Target, the pyrroloquinoline quinone biosynthesis protein PqqD from Planctomycetota: MNFKKPKKKQKGIITQDIGDEVVLRNADQKTIHVLNTTARIIWDICDGEHTVEDMEHQLRERFSIPDNVNVLDDILNTLNTLSEKGMLEEL

Starting binder, a nanobody: EVQLVESGGGLVQPGRSLTLSCAASGFTSGIIFAGWYRQAPGKQRELVAAILRAFPNQADSVKGRFTISRDNAKNSIYLQMNSLRPEDTALYYCAADINFIGQQYWGQGTQVTVSS

Modelled complex:
């Protein structure tokens, strides 16, 4: 998968906010997924205009994560999971 | 079998402090994300504090009053609640995840009542 600027699938995904989490429903696959606060930060900027580096910056700011702590692998794993679940546009 | 068991709730006077504990067991992978949530009758459940690995964050409504922490050796997650107010009255839940996205595990909750 190319994750330069990940983008939410434009059709077939319904989002519902439940406080600080979000529920994603894939109508085509009839699946439901709940994103916690961390995954939601990543999901909210999957707009085709933000990079994985942008996602890293937001996580570090939100949780005051030091530069020497690796969060990139966590972000890539999340994006892979979203892609496998049909939530991201193909490139 | 994964279990989260909350304790430390009770009846306290306004302005006092409580420490909630969440004992975790049965996890075969390390907990990556943990949070304390609360729900008052008739209200939506809300996240009050979260910890990502070792890095805490708290909701604006409790900022400066509540602190989340964890002790990996004891497999426990704590919520220190200071300067308690009647509006903090709620059932408090602990939740934990072993990754950023996936199944979240929940405890049964512990009641906190702040009243004169």
């Amino acid at each position: 998968m190319n994750f330069k600027k990940p983008k939410k699938k434009q059709k077939g995904i319904i989002t519902q906010d439940i406080g600080d989490e979000v529920v994603l429903r894939n109508a085509d696959q009839k699946t439901i997924h709940v994103l916690n606060t961390t995954a939601r930060i990543i999901w909210d900027i999957c707009d085709g205009e933000h990079t994985v580096e942008d996602m890293e910056h937001q996580l570090r700011e939100r949780f005051s994560i030091p530069d020497n702590v690796n969060v990139l692998d966590d972000i890539l794993n999340t994006l892979n999971t979203l892609s496998e679940k049909g939530m991201l546009e193909e490139l | 079998e994964v279990q989260l068991v909350e304790s430390g709730g009770g009846l306290v006077q306004p302005g006092r402090s409580l420490t909630l504990s969440c004992a975790a067991s049965g996890f075969t992978s390390g907990i990556i994300f943990a949070g304390w949530y609360r729900q008052a009758p008739g209200k939506q459940r809300e996240l009050v504090a979260a910890i990502l690995r070792a890095f805490p964050n708290q909701a604006d409504s409790v900022k400066g009053r509540f602190t989340i922490s964890r002790d990996n050796a004891k497999n426990s997650i704590y919520l220190q609640m200071n300067s308690l107010r009647p509006e903090d009255t709620a059932l408090y839940y602990c939740a934990a995840d072993i990754n950023f996205i996936g199944q979240q595990y929940w405890g049964q909750g512990t009641q906190v009542t702040v009243s004169s």

The site on the target includes a largely hydrophobic patch (F63, I65, P66, V69), a helical surface (T37, T38, I42, D74, N77, T78, T81), the loop residue N36 and an acidic stretch (D17, D20, E21). At the start, the binder's CDR2 covers the patch, while CDR3 meets N36 and the helices. Residues are numbered sequentially along each chain, not by an antibody scheme. All structures and outcomes here come from computation, not from experiment.

## Mutant 1: F55Y

Q: Does predicted binding go down after F55Y?

A: No, it stays about level. In CDR2, tyrosine covers the same target residues as phenylalanine: F63, I65, P66 and V69. The ring seems to do the work, with the hydroxyl adding little. The starting design remains the running best.

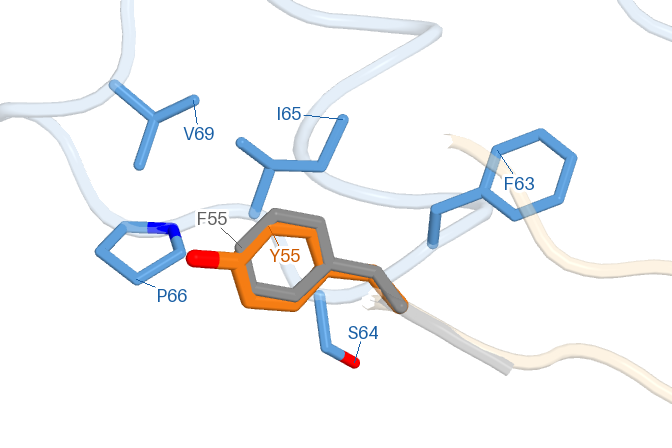
F55Y beside target F63, I65, P66 and V69, with the old side chain gray, the new one orange and target residues blue. Throughout, dashed lines are the polar contacts of just the one model drawn; the description keeps to bonds found in a majority of the models.

## Mutant 2: L52V+F55Y+D97E+F100P

Q: Does L52V+F55Y+D97E+F100P help or hurt?

A: It hurts predicted binding badly. In the running best, binder L52 and F55 lie on the hydrophobic patch, D97 and the F100 backbone hydrogen-bond to target N36, and the F100 ring meets target T38, I42, L59 and D74. The mutant cannot be placed reliably. Proline removes that ring and constrains CDR3, a plausible cause, though the other substitutions may contribute.

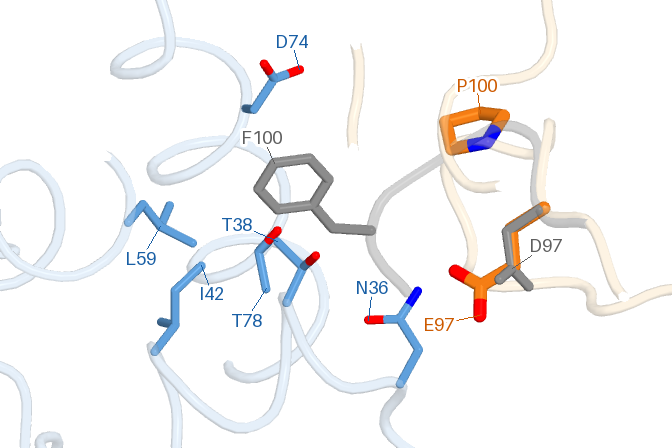
F100P and D97E laid onto the earlier design's pose, with target N36, T38, I42, L59 and D74.

## Mutant 3: L52I

Q: After L52I, does the binder hold the target more or less avidly?

A: Less avidly, the prediction suggests. Binder L52 in CDR2 rests against target F63, but with isoleucine the binding position becomes uncertain. Isoleucine is similarly hydrophobic and branches closer to the backbone, so shape probably matters here.

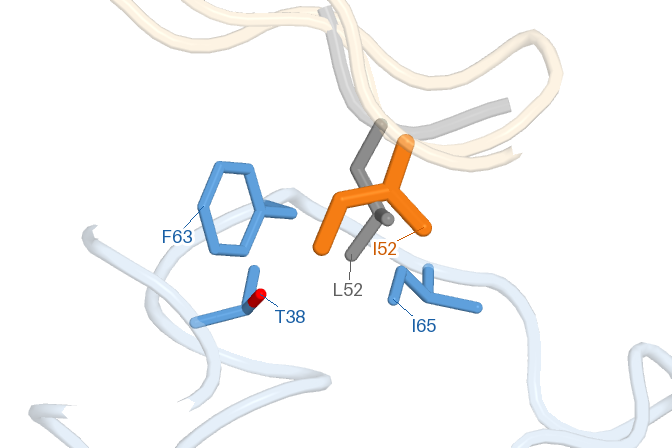
L52I with target T38, F63 and I65.

## Mutant 4: L52E+R53W+P56F+Q104R

Q: Should I expect L52E+R53W+P56F+Q104R to leave binding intact, or change it?

A: Expect a change for the worse. No dependable model of the complex emerges. Glutamate puts a charge where binder L52 meets target F63, and tryptophan cannot reproduce the salt bridge from binder R53 to target D74. Binder P56 and Q104 only graze target F63 and E21, respectively, which makes them less obvious suspects without clearing them.

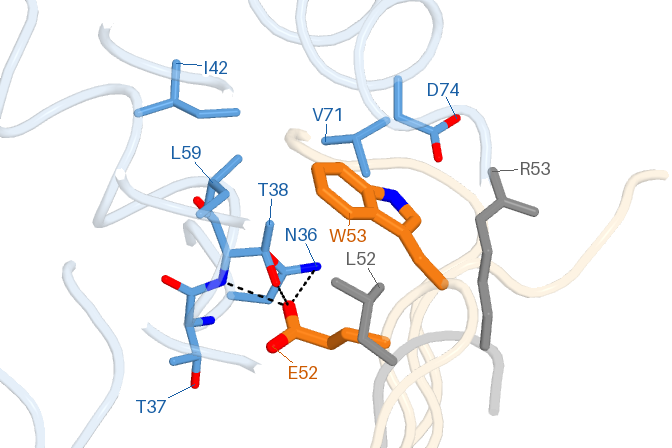
L52E and R53W with target T38, I42, L59, V71 and D74.

## Mutant 5: F33I+L52I+D97L+F100K

Q: Would you keep F33I+L52I+D97L+F100K or drop it?

A: Drop it; predicted binding suffers greatly. Its contacts cannot be assigned with confidence. The binder gives up the F33 ring of CDR1 on target T37 and F63, loses the D97 group that bonds to target N36, and brings a charge to the largely hydrophobic seat of F100. Only L52I has been shown to be unfavorable alone.

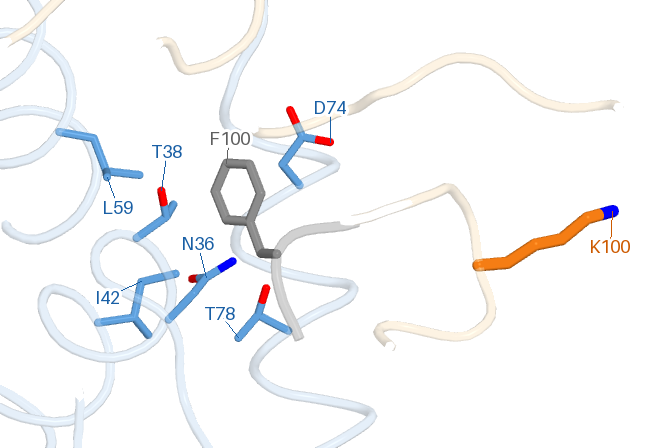
F100K laid onto the earlier design's pose, with target N36, T38, I42, L59 and D74.

## Mutant 6: F33Y+F55M+N57F+F100V

Q: Say we build F33Y+F55M+N57F+F100V into the binder. Gain, loss, or no real change?

A: A predicted loss, and how the mutant sits is unclear. Binder positions 55 and 100 lose rings that lie against the patch and the helices, while 33 gains a hydroxyl near target T37 and F63. Phenylalanine also lacks the amide of binder N57, which bonds to the backbone of target R62. Any of these could matter.

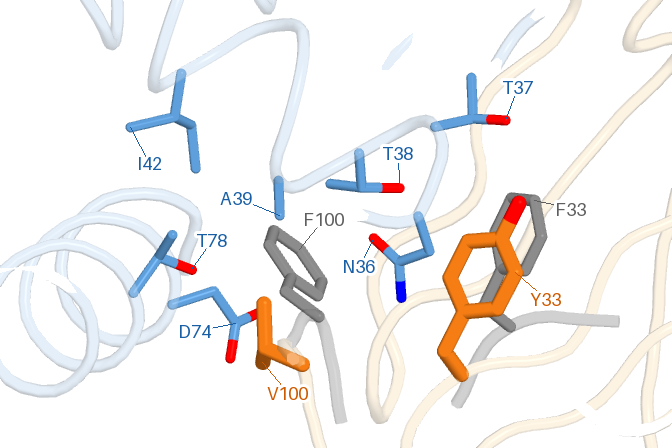
F100V and F33Y with target N36, T37, T38, I42 and D74.

## Mutant 7: D97Q

Q: Does D97Q lower predicted binding?

A: No, it raises it sharply, and this mutant becomes the running best. Glutamine in CDR3 keeps the hydrogen bond to target N36 and also packs against that residue. Binder F33, Y37 and L47 gain contacts with target N36, E21 and T37, respectively. The longer side chain may fit more closely, and shedding a negative charge may suit a site that includes acidic D20 and E21.

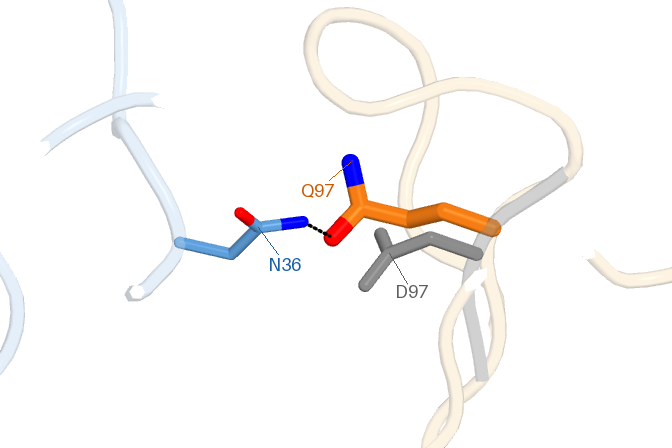
D97Q with target N36.

## Mutant 8: I98V

Q: Does adding I98V help or hurt?

A: Neither, by the prediction. Neither isoleucine nor valine at this CDR3 position keeps in touch with the target, so trimming one carbon apparently costs little. The substitution is not carried forward.

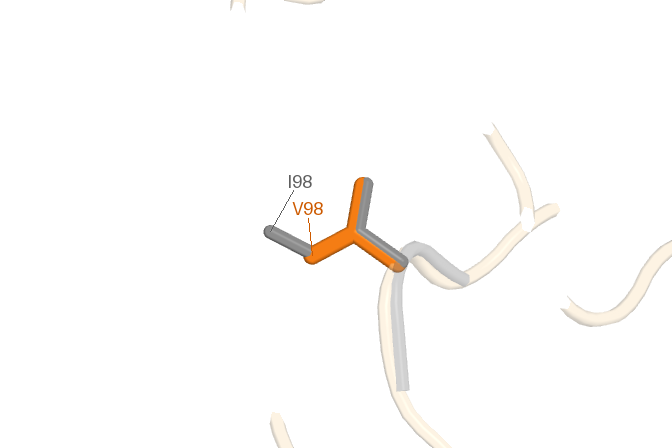
I98V, with no target residue near enough to be drawn.

## Mutant 9: I101T

Q: With I101T, is binding more or less avid?

A: Less avid, as modelled. Binder I101 in CDR3 nestles against target L35, T78, T81 and L82, whereas threonine reaches only N77 and T78. Losing both leucines is a likely cost for this smaller, more polar residue. Other contacts shift too, with binder Y37 trading its hydrogen bond to target E21 for one to T37.

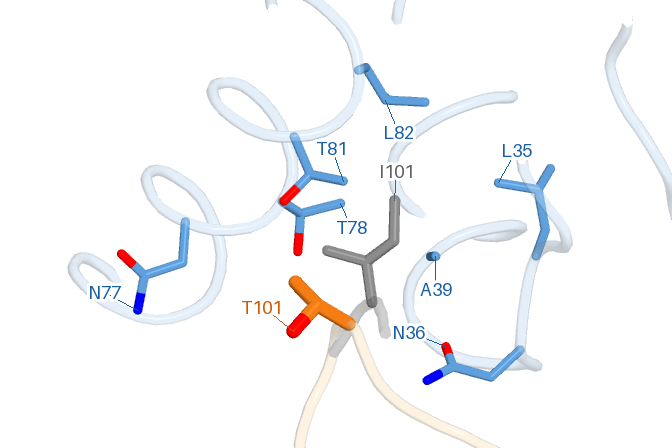
I101T with target L35, N77, T78, T81 and L82.

## Mutant 10: F55Y

Q: Now that the binder carries Q97, should I expect F55Y to leave binding intact, or change it?

A: Expect it to stay intact. Either ring again lies against target F63, I65, P66 and V69, so the patch seems indifferent to the hydroxyl. The running best still carries only D97Q.

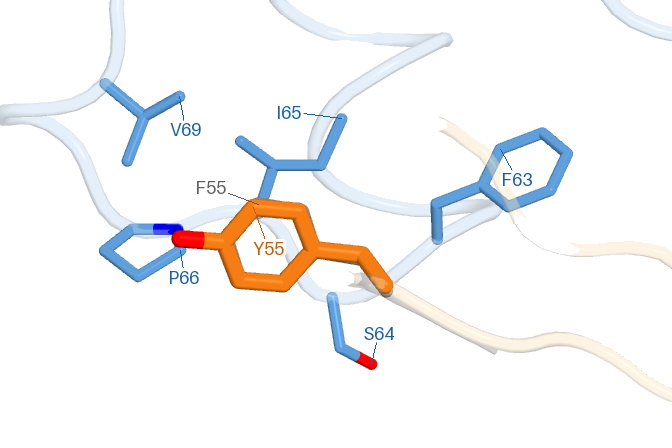
F55Y with target F63, S64, I65, P66 and V69.

## Mutant 11: G102T

Q: Is G102T one to keep or to drop?

A: Drop it; computed binding falls steeply. Neither residue at this CDR3 position makes lasting contact with the target, so direct contacts do not explain the result. Elsewhere, binder F33 loses target N36 and binder Y37 loses E21, while binder F100 and Q104 gain contacts with T38 and N36. Glycine may allow a loop shape that branched threonine resists.

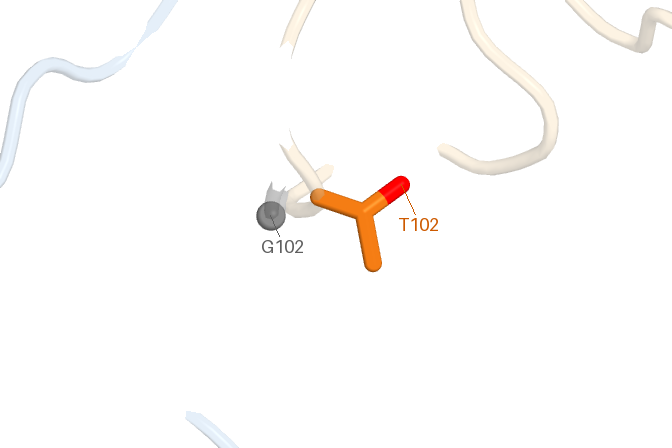
G102T, with no target residue close enough to appear.

## Mutant 12: R53Y+F55Y+I101T+Q104A

Q: Suppose we introduce R53Y+F55Y+I101T+Q104A. Gain, loss, or no real change?

A: A predicted gain, and all four join D97Q in the running best. Binder Y53 replaces the salt bridge to target D74 with a hydrogen bond and adds packing against I65 and V69. Binder Y55 keeps its partners, T101 holds target T78 and T81 but loses L35 and L82, and position 104 still only brushes the target.

Since F55Y alone is neutral and I101T alone is unfavorable, R53Y is an appealing explanation. It is not tested alone, however, and Q104A or the combination could be responsible.

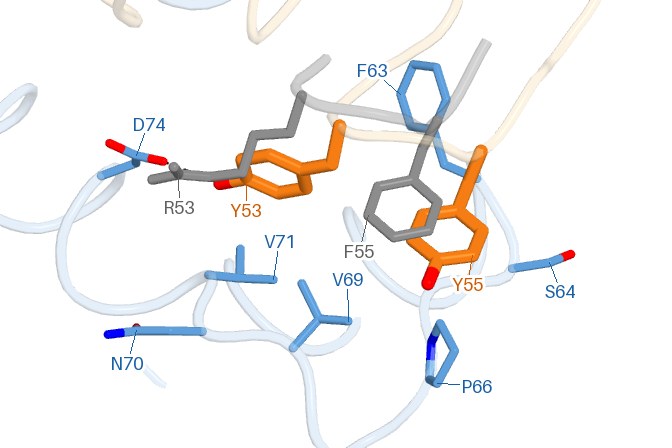
F55Y and R53Y with target F63, P66, V69 and D74.

## Mutant 13: A50Y+L52Y+Q97T+A104N

Q: Does predicted binding fall after A50Y+L52Y+Q97T+A104N?

A: Yes, a long way, and the mutant has no trustworthy placement. Binder A50 skims target F63 and L52 touches F63 and I65, so two tyrosines may crowd that spot. Threonine may be too short to copy the contacts of binder Q97 with target N36 and T38, while A104 has little contact to lose. These effects cannot be separated.

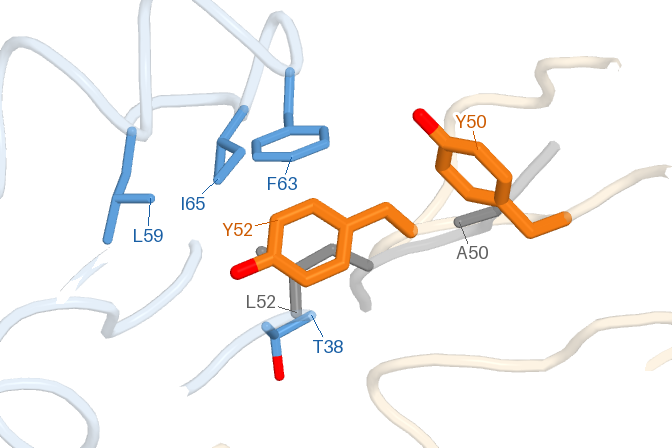
L52Y and A50Y with target T38, L59, F63 and I65.

## Mutant 14: F33M+Y53F+N57I+T101D

Q: Does F33M+Y53F+N57I+T101D help or hurt?

A: It hurts modelled binding severely. Binder M33 still meets target T37 and T38. Binder F53 keeps target I65 and V69 but loses the hydrogen bond to D74, and binder I57 keeps target F63 but loses R62. Binder D101 hardly reaches target T78 and T81, and it adds negative charge near an acidic site. The missing hydroxyl and the new charge are reasonable suspects, though neither is isolated.

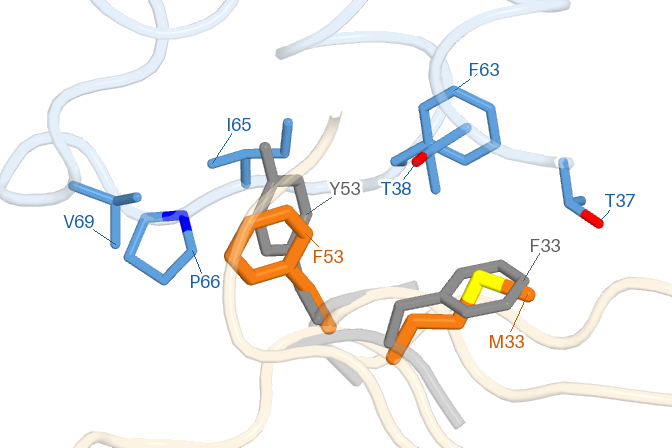
Y53F and F33M, with the old binder laid onto the new pose, beside target T37, T38, F63, I65 and V69.

## Mutant 15: Y53I

Q: After Y53I, does the binder grip more or less avidly?

A: Far less avidly, according to the prediction. Binder Y53 lies against target I65 and V69 and hydrogen-bonds to D74, whereas the mutant's contacts are uncertain. Both arginine and tyrosine offer D74 a polar tip on a long side chain. Isoleucine does not, which suggests that hydrophobicity alone is insufficient here.

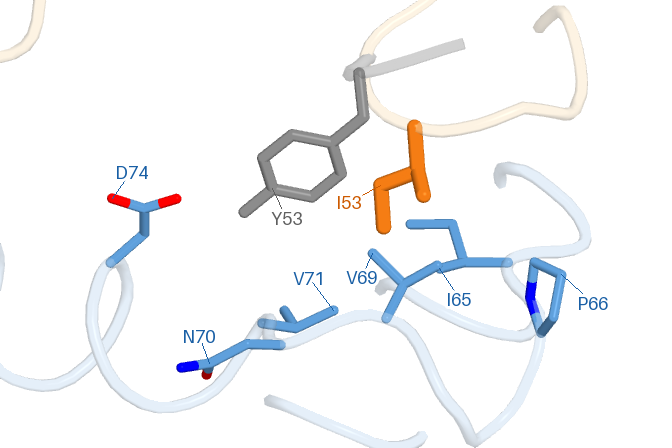
Y53I laid onto the earlier design's pose, with target I65, V69 and D74.

## Mutant 16: N57S

Q: Should I expect N57S to change binding, or leave it intact?

A: Expect a change for the better; N57S joins the running best. Serine in CDR2 stays against target F63 but gives up R62, including the hydrogen bond to its backbone. Binder Y37, A50 and Q97 gain contacts with target D20, F63 and N36, respectively, while binder L47, Y55 and F100 lose some. A smaller residue may let the interface settle better, though the contacts give no clear-cut reason.

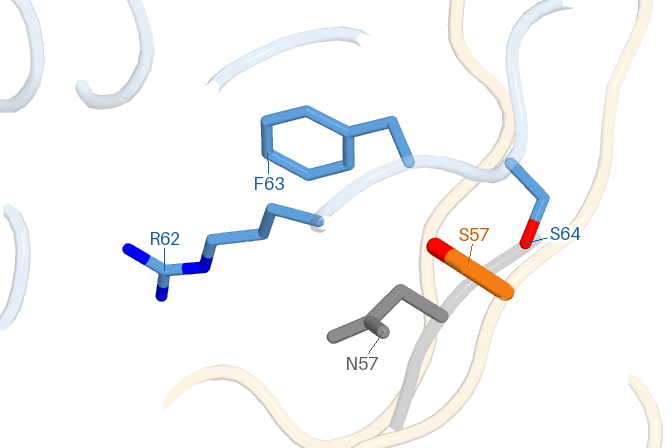
N57S with target R62, F63 and S64.

## Mutant 17: I32F+Y53T+Y55L+N99P

Q: Would you keep or drop I32F+Y53T+Y55L+N99P?

A: Drop it; predicted binding is much weaker, and the complex cannot be modelled reliably. The binder loses both CDR2 tyrosines from the hydrophobic patch. Proline may disturb the backbone hydrogen bond from binder N99 to target N36, and I32F adds bulk where CDR1 only skirts target D74. No single substitution can take the blame.

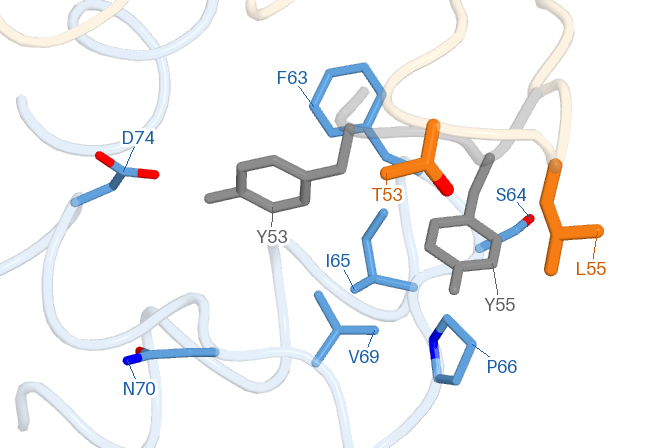
Y53T and Y55L laid onto the earlier design's pose, with target I65, P66, V69 and D74.

## What the target wants

The best design overall is mutant 16, which carries R53Y+F55Y+N57S+D97Q+I101T+Q104A. It is predicted to bind far better than the start, and its interface is modelled with confidence.

Final sequence: EVQLVESGGGLVQPGRSLTLSCAASGFTSGIIFAGWYRQAPGKQRELVAAILYAYPSQADSVKGRFTISRDNAKNSIYLQMNSLRPEDTALYYCAAQINFTGQAYWGQGTQVTVSS

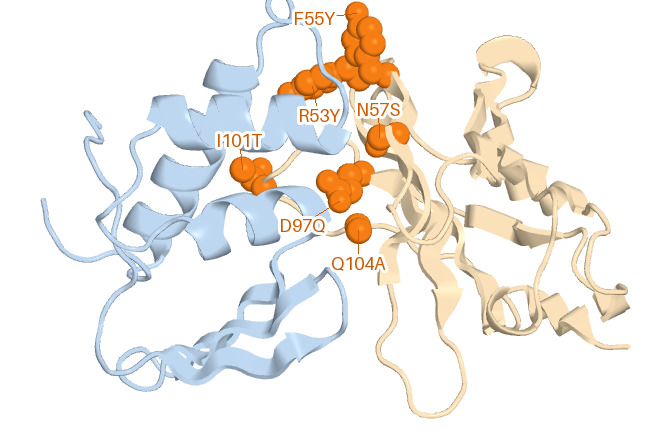
The whole final complex, with the target pale blue, the binder pale orange and the side chains that differ from the start as orange spheres.

Around target N36 and T38, the predictions favor a neutral hydrogen-bonding glutamine at binder 97, the largest gain from a single substitution. The backbone of binder N99, F100 and G102 also bonds to N36. The rings of binder F33 and F100 lie against the helical surface, though their replacements are tested only in combinations.

On the hydrophobic patch, the predictions favor leucine at binder 52, either phenylalanine or tyrosine at 55, and a small serine at 57. Position 53 appears to need a long side chain that can bond to target D74, with tyrosine also covering I65 and V69. At binder 101, isoleucine beats threonine in the only direct comparison, even though the final design carries threonine.

The predictions argue against isoleucine at binder 52 or 53 and threonine in place of G102. Less certainly, they disfavor proline in CDR3, charge at 52, 100 or 101, and bulky residues at 50, 52 or 57 beside target F63.